# Mutating a nanobody against a phage integrase family protein

The nanobody covers a patch of helices and loops on a phage integrase family protein from Streptosporangiales, possibly a single domain of it. This surface mixes charged residues with histidines, leucines and a tryptophan. Every structure here is computed, and every verdict on binding comes from prediction rather than measurement.

Target sequence: MLRAFLKVAETHRLSAFYHLAAYSGARRGELLHLRWRDVDLDGATVHIKGSASFIAGERIEGTTKSGRSRTVSPDAGTVDVLKAHRRRQLGDKLKLGKSWKGADKETDGYVFATGWGEPVHPDTVSSLMTSLIKLHNAPKDGTSPAEPPAHARLHDLRHIHATTLLLAGVPVHVVAARLGHADPSITLRVYAHVVNQQLVEAAEIFAKRVEDAA

Starting nanobody: QVQLVESGGGLVQAGGSLRLSCTASGRGASSLDMAWFRQAPGKERDRVSAIYLFGGRTWYHDSVKGRFTISRDNAKNTVYLQMNSLKPEDTAVYYCAAVEGYYPRGGEPKYYWGQGTQVTVSS

Predicted starting complex, target first:
């Protein structure tokens, strides 16, 4: 369960990463690219302008996969999570003082940083997620692992986001916009099984409305 | 709480090599991201190299890339810094440092520092 996972993760410095990944549908690299200047906590916006990766030990920043920026509006609970995360990060910076490897100016700093202040490596968030899932699944009652750990499980948070919205009746073009799909046809193709379920439900919705109007 | 003990510093001629060791002990010693910092006389303390618990990644300051290698023996909770092709500008006190990844309930993660070990490179 998503809520149970986020509860287990809440004591880790990167808990806000997983929360935002689930509640925004953003890709791992997009979130690791975020700087505080891209986040307006009072206006409740997150502006996704790019993506970060590591190649041969080097951080490489570029555009998003589509080449387009987008703005995601987080809910009030997610804003509170980000505010708490910012306070904790400021505390870390104060403890390290001049040894902090992040930017001096907060708005230039990465939203998701290590305890030293530098941007987080993608493998770190994937490996940590695997560890947190194992902790959540740890046998108090001898439960077996249901699925193998993999960094693709982080992308499952994005799939949960999209699937939940589509099943709730959110128009596909709105879901596509949140996911950063350049064309809603990408969303339709990737989530075809969810769309097919909605076609069945649409027929029942019409039938019920005719019945209720009687 | 964690304690860090460094060893392996000393005097060496330029072009020589040294290997620094840092052993973490105490509760939580196996759950740390670890790094080496150095401070030369009259300069600010700066990070030389780091090794991360998750993902197995390392980081090197540009001034030491290709010459220094950080490694970790998880069974001994020990981090090593192999320093090759040493230069007089590498002369400094070298500090082992570590940070917890988890916030304690109601608190902030702890940062730990060793007492430092002197490395002196003569020309």
């Amino acid at each position: 369960m998503l809520r149970a996972f986020l509860k287990v993760a809440e004591t880790h410095r990167l808990s806000a990463f997983y929360h935002l990944a689930a509640y925004s549908g953003a890709r791992r690299g997009e979130l690791l690219h975020l700087r505080w200047r891209d986040v307006d906590l009072d206006g409740a916006t997150v502006h996704i302008k790019g993506s970060a990766s590591f190649i041969a030990g080097e951080r490489i920043e570029g555009t998003t996969k589509s080449g387009r920026s987008r703005t995601v509006s987080p809910d009030a609970g997610t804003v509170d999570v980000l505010k708490a995360h910012r306070r904790r990060q400021l505390g870390d910076k104060l403890k390290l003082g001049k040894s902090w490897k992040g930017a001096d100016k907060e708005t230039d700093g990465y939203v998701f940083a290590t305890g030293w202040g530098e941007p987080v490596h993608p493998d770190t968030v994937s490996s940590l997620m695997t560890s947190l899932i194992k902790l959540h699944n740890a046998p108090k009652d001898g439960t077996s692992p249901a699925e193998p750990p993999a960094h693709a499980r982080l992308h499952d948070l994005r799939h949960i986001h999209a699937t939940t919205l589509l099943l709730a009746g959110v128009p596909v073009h709105v879901v596509a916009a949140r996911l950063g799909h350049a064309d809603p046809s990408i969303t339709l193709r990737v989530y075809a099984h969810v769309v097919n379920q909605q076609l069945v439900e649409a027929a029942e919705i019409f039938a019920k409305r005719v019945e209720d109007a009687a | 709480q964690v304690q860090l003990v460094e060893s392996g510093g000393g005097l060496v001629q330029a072009g020589g090599s040294l290997r620094l060791s840092c052993t973490a002990s105490g509760r939580g010693a196996s759950s740390l991201d670890m790094a080496w910092f150095r401070q030369a006389p009259g300069k600010e303390r700066d990070r030389v190299s780091a090794i991360y618990l998750f993902g197995g990644r390392t980081w090197y300051h540009d001034s030491v890339k290709g010459r220094f290698t950080i490694s970790r023996d998880n069974a001994k909770n020990t981090v090593y810094l192999q320093m090759n092709s040493l230069k007089p500008e590498d002369t400094a006190v070298y500090y082992c440092a570590a940070v917890e990844g988890y916030y304690p309930r109601g608190g902030e993660p702890k940062y730990y520092w060793g007492q430092g070990t002197q490395v002196t490179v003569s020309s």

Numbering runs sequentially along each chain, without an antibody scheme. Mutations are always in the binder, and each step modifies the running best, initially the starting design.

## Step 1: R57S/A98W/Y103T

Q: If we introduce R57S/A98W/Y103T, should the binder improve?

A: No, expect a large decline, with no reliable pose. Originally, R57 in CDR2 forms a salt bridge with target D123, while in CDR3, A98 grazes target W116 and Y103 lies against target H12, R13 and R88. No single mutation can be blamed.

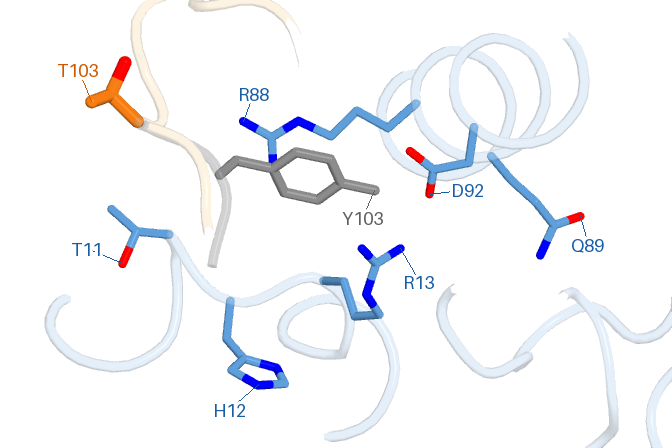
Y103T overlaid on the earlier pose near target H12, R13, R88 and D92, with the old side chain gray, the new orange and the target blue. Only one of the repeated predictions is pictured each time, with dashes for its possible hydrogen bonds; only those that persist from model to model count as bonds in the text.

## Step 2: Y103N

Q: Does Y103N cost us anything in binding?

A: Yes, predicted binding falls. Asparagine keeps the backbone hydrogen bond to target T11, but loses tyrosine's packing and its hydrogen bond to target D92. It is probably too short to reach those partners.

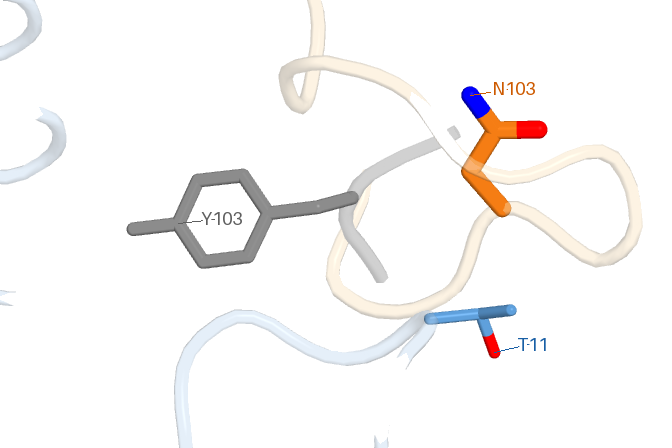
Y103N beside target T11, with the old binder overlaid on the new pose.

## Step 3: Y52G

Q: May I ask whether Y52G loosens the binder's hold?

A: Yes, the modelled hold is much weaker. Y52 in CDR2 rests against target E118 and hydrogen-bonds to it. Glycine, lacking a side chain, makes no lasting contact.

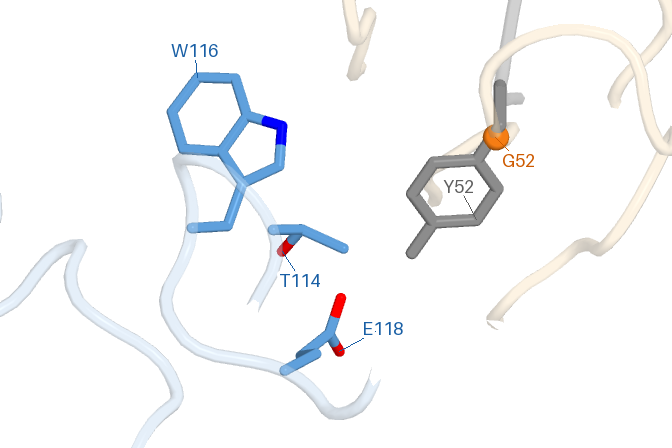
Y52G near target T114, W116 and E118.

## Step 4: A98P

Q: I'm worried A98P might wreck binding. Should I be?

A: Yes, binding is predicted to worsen sharply, and no dependable pose emerges. Alanine only brushes target W116, so lost contact explains little. Proline may distort the base of CDR3.

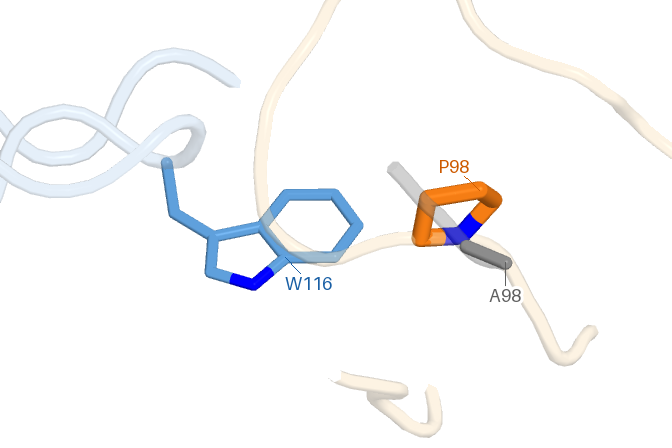
A98P overlaid on the earlier pose beside target W116.

## Step 5: R57Y/Y103K/P109Q

Q: Should we expect R57Y/Y103K/P109Q to help?

A: No, expect a decline. Y57 still meets target H121 but cannot form the salt bridge, and K103 puts positive charge near target R88. Either may outweigh the packing that Q109, in CDR3, adds on target D92.

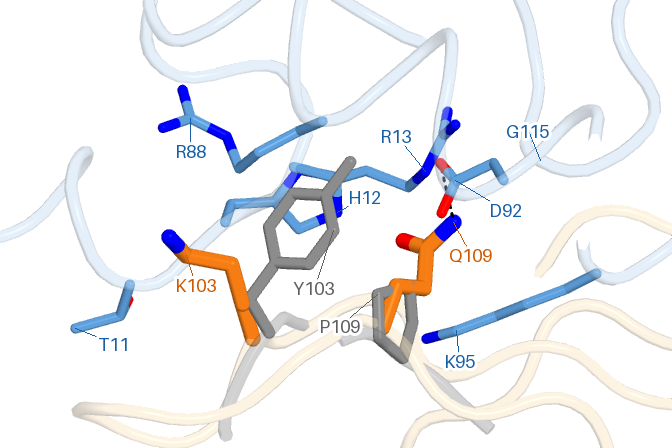
Y103K/P109Q near target R13, R88, D92 and K95.

## Step 6: G101T/Y102E/E108D

Q: Does G101T/Y102E/E108D carry a cost?

A: Yes, predicted binding drops. Within CDR3, T101 loses a backbone hydrogen bond to target H12, E102 gives up packing on target T11, and the shorter D108 loses the salt bridge to target K95. Their effects cannot be separated.

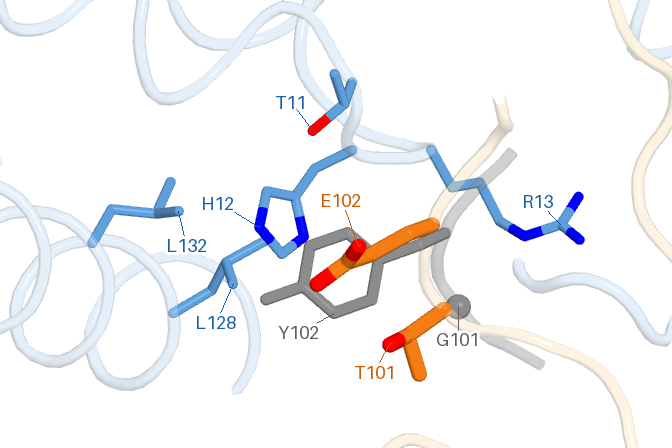
G101T/Y102E near target T11, H12 and R13.

## Step 7: G101R

Q: Might G101R reduce the hold on the target?

A: Yes, the predicted hold is greatly reduced. The backbone hydrogen bonds to target H12 and R13 survive, so the contacts do not explain it. Positive charge beside R13 is one possible cause.

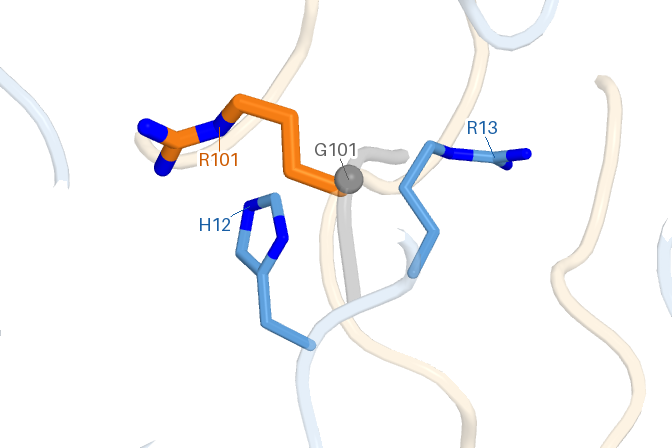
G101R beside target H12 and R13.

## Step 8: Y102V

Q: Should I worry about Y102V?

A: Yes, binding is predicted to worsen. Tyrosine lies against target T11 and H12, whereas valine reaches only T11. The broad ring probably covers this spot better.

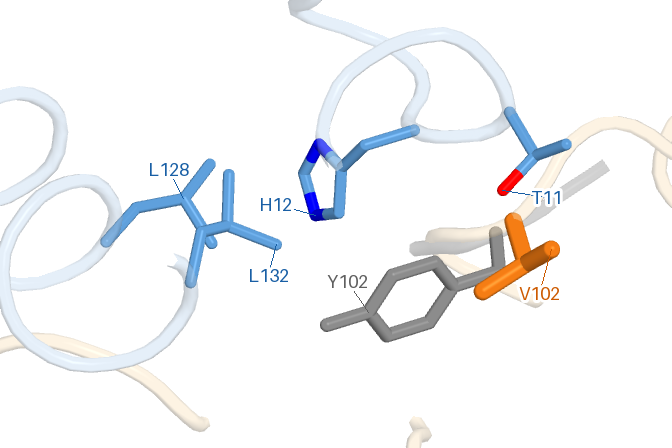
Y102V near target T11, H12, L128 and L132.

## Step 9: A97S

Q: If we introduce A97S, should the binder improve?

A: No, expect no meaningful change. At the base of CDR3, serine eases away from target W116, while the binder's D33 settles against it, perhaps compensating. The running best keeps alanine.

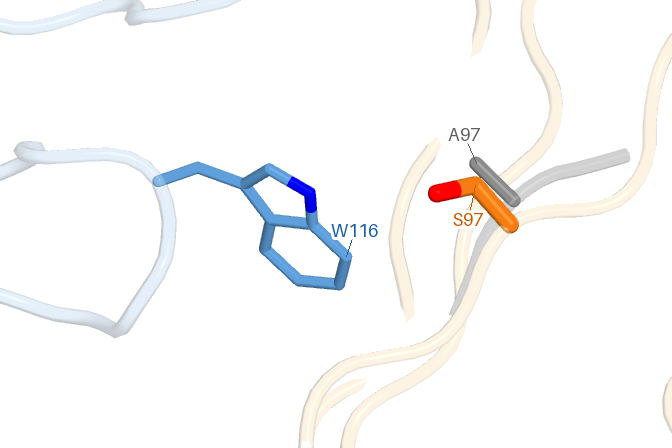
A97S beside target W116.

## Step 10: D33V/R57L/Y102S

Q: Does D33V/R57L/Y102S cost us binding?

A: Yes, the predicted loss is large, and the pose is uncertain. D33 in CDR1 only skims target W116. Removing R57's charge and Y102's ring could each hurt, though neither is isolated here.

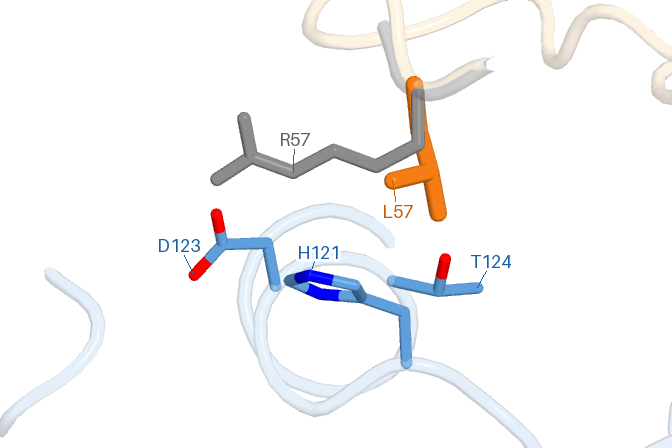
R57L overlaid on the earlier pose near target H121, D123 and T124.

## Step 11: Y52H

Q: May I ask whether Y52H weakens the hold?

A: Yes, considerably, in the prediction. Histidine touches target T114 but loses the packing and hydrogen bond with target E118. Together with Y52G, this suggests that tyrosine's reach and hydroxyl matter.

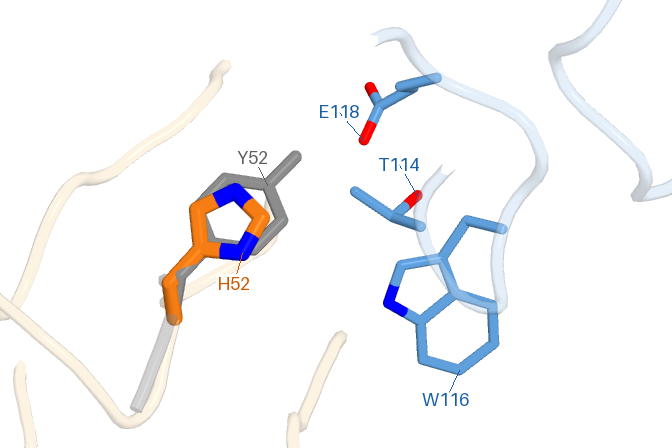
Y52H near target T114, W116 and E118.

## Step 12: D33Y/Y102N/Y103N

Q: I'm uneasy about D33Y/Y102N/Y103N. Should I be?

A: Yes, predicted binding is far worse, with no trustworthy pose. Both rings lying against target H12 disappear, and bulk arrives near target W116. Y103N already hurts alone, but the others' shares are unknown.

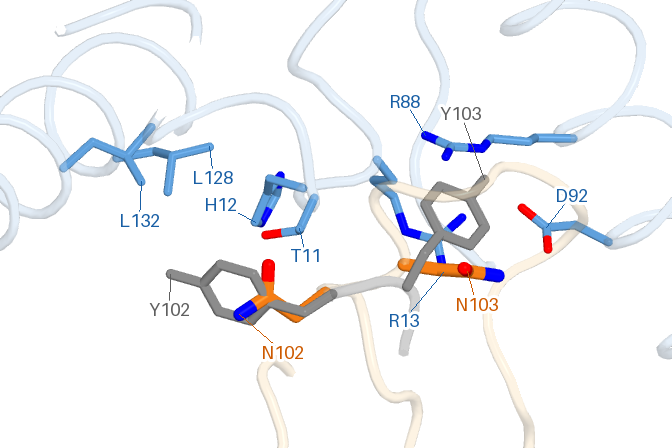
Y102N/Y103N overlaid on the earlier pose near target T11, H12, R13 and R88.

## Step 13: V99T

Q: Should we expect a gain from V99T?

A: No, expect a decline. V99 in CDR3 sits against target G115 and W116. Threonine keeps W116 and hydrogen-bonds to target R13, but loses G115. Their shapes are similar, so this spot seems to prefer a nonpolar group.

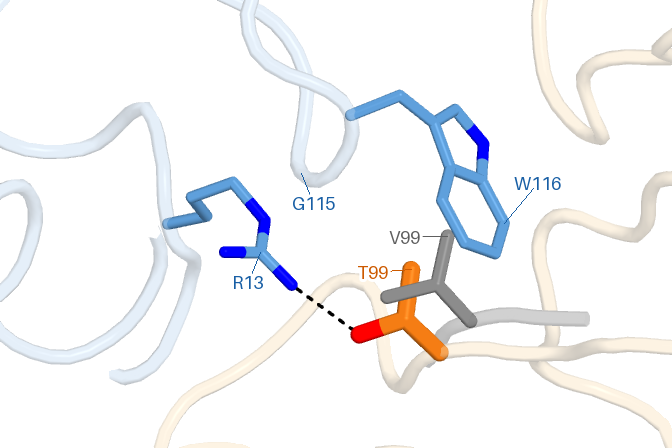
V99T near target R13, G115 and W116.

## Step 14: G55I

Q: Does G55I cost us anything?

A: No, it gains predicted binding. Glycine in CDR2 scarcely reaches target S127, whereas isoleucine nestles against target H121, D123 and T124, probably filling unused space. This design becomes the running best.

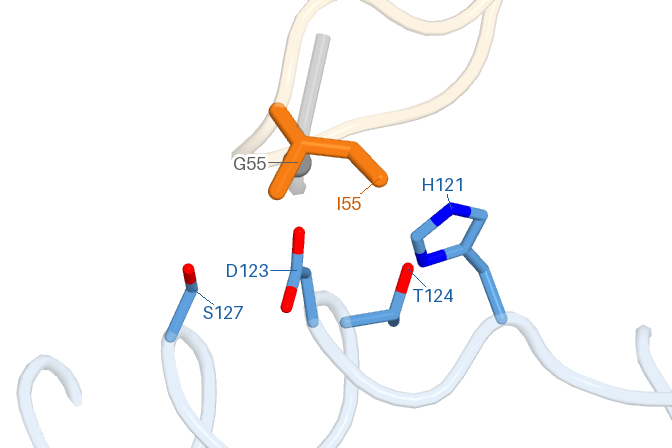
G55I near target H121, D123, T124 and S127.

## Step 15: M34I/E100Q/G101L

Q: Would M34I/E100Q/G101L reduce the hold?

A: No, the modelled hold becomes firmer, and these mutations join G55I in the running best. I34 in CDR1 remains marginal, Q100 loses a backbone hydrogen bond to target R13, and L101 retains its own. Elsewhere, the binder's Y52 trades packing on target E118 for W116, and its F54 gains a backbone hydrogen bond to target S127. No mutation earns individual credit, but position 101 evidently tolerates bulk.

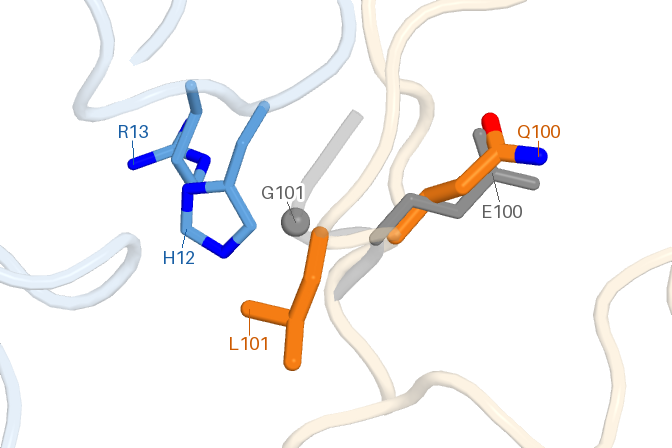
E100Q/G101L beside target H12 and R13.

## Step 16: A97P/L101R/Y102W

Q: I'm worried about A97P/L101R/Y102W. Should I be?

A: Yes, predicted binding worsens greatly. P97 still touches target W116 and W102 adds target L132, but step 15's new contacts vanish. R101 is a suspect, given step 7, and proline may also strain the loop.

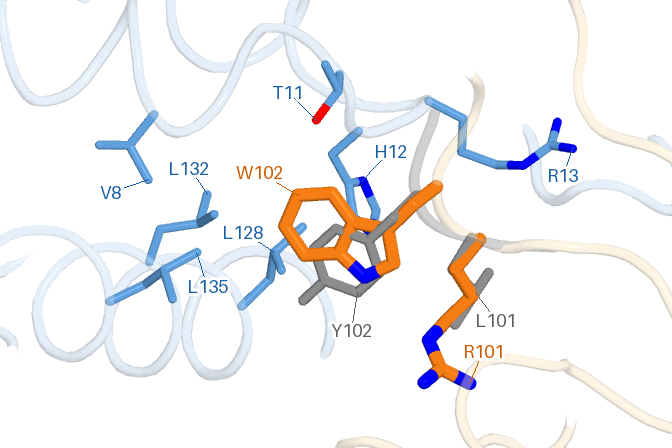
L101R/Y102W near target T11, H12, R13 and L132.

## Step 17: I55Q

Q: If we introduce I55Q, should the binder improve?

A: No, expect little change. Glutamine keeps target D123 and exchanges target H121 for S127, while the binder's F54 loses its backbone hydrogen bond. Filling this space may matter more than being nonpolar. Isoleucine stays.

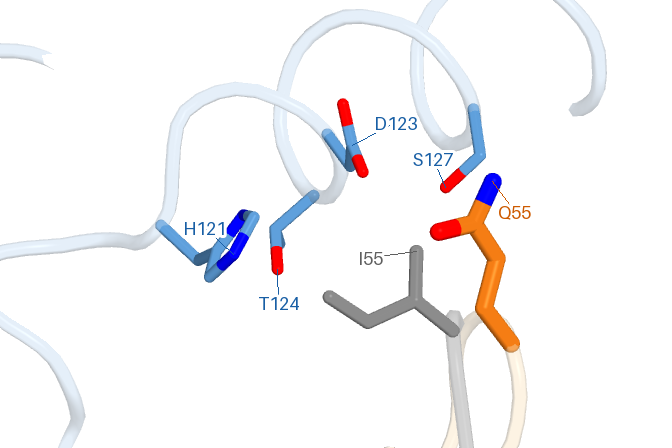
I55Q near target H121, D123, T124 and S127.

## The final design: M34I/G55I/E100Q/G101L

The best design overall comes from step 15. It is predicted to bind better than the start, with a confidently modelled interface.

Final nanobody: QVQLVESGGGLVQAGGSLRLSCTASGRGASSLDIAWFRQAPGKERDRVSAIYLFIGRTWYHDSVKGRFTISRDNAKNTVYLQMNSLKPEDTAVYYCAAVQLYYPRGGEPKYYWGQGTQVTVSS

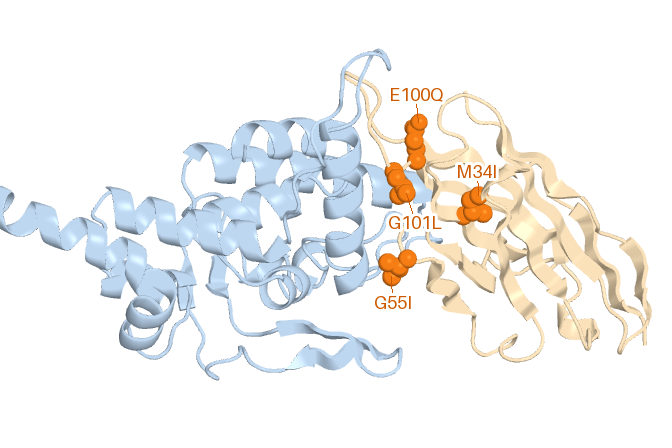
The final complex, with the target pale blue, the binder pale orange and side chains differing from the start as orange spheres.

## What this target wants

The predictions favor tyrosine at binder position 52 to hydrogen-bond with target E118, and tyrosines at 102 and 103 to cover target T11, H12, R13 and R88. They favor nonpolar V99 against target G115 and W116, and a space-filling side chain at 55, either isoleucine or glutamine.

In the final model, the binder's A35, F37, A97 and Y111 also surround target W116, and its F54 lies against target L128. Binder E44, D46, R47 and E108 form salt bridges with target K98, K101, E118 and K95, respectively, although none is tested alone.

The predictions argue against arginine at 101, proline at 98, and smaller replacements for the tyrosines at 52, 102 and 103.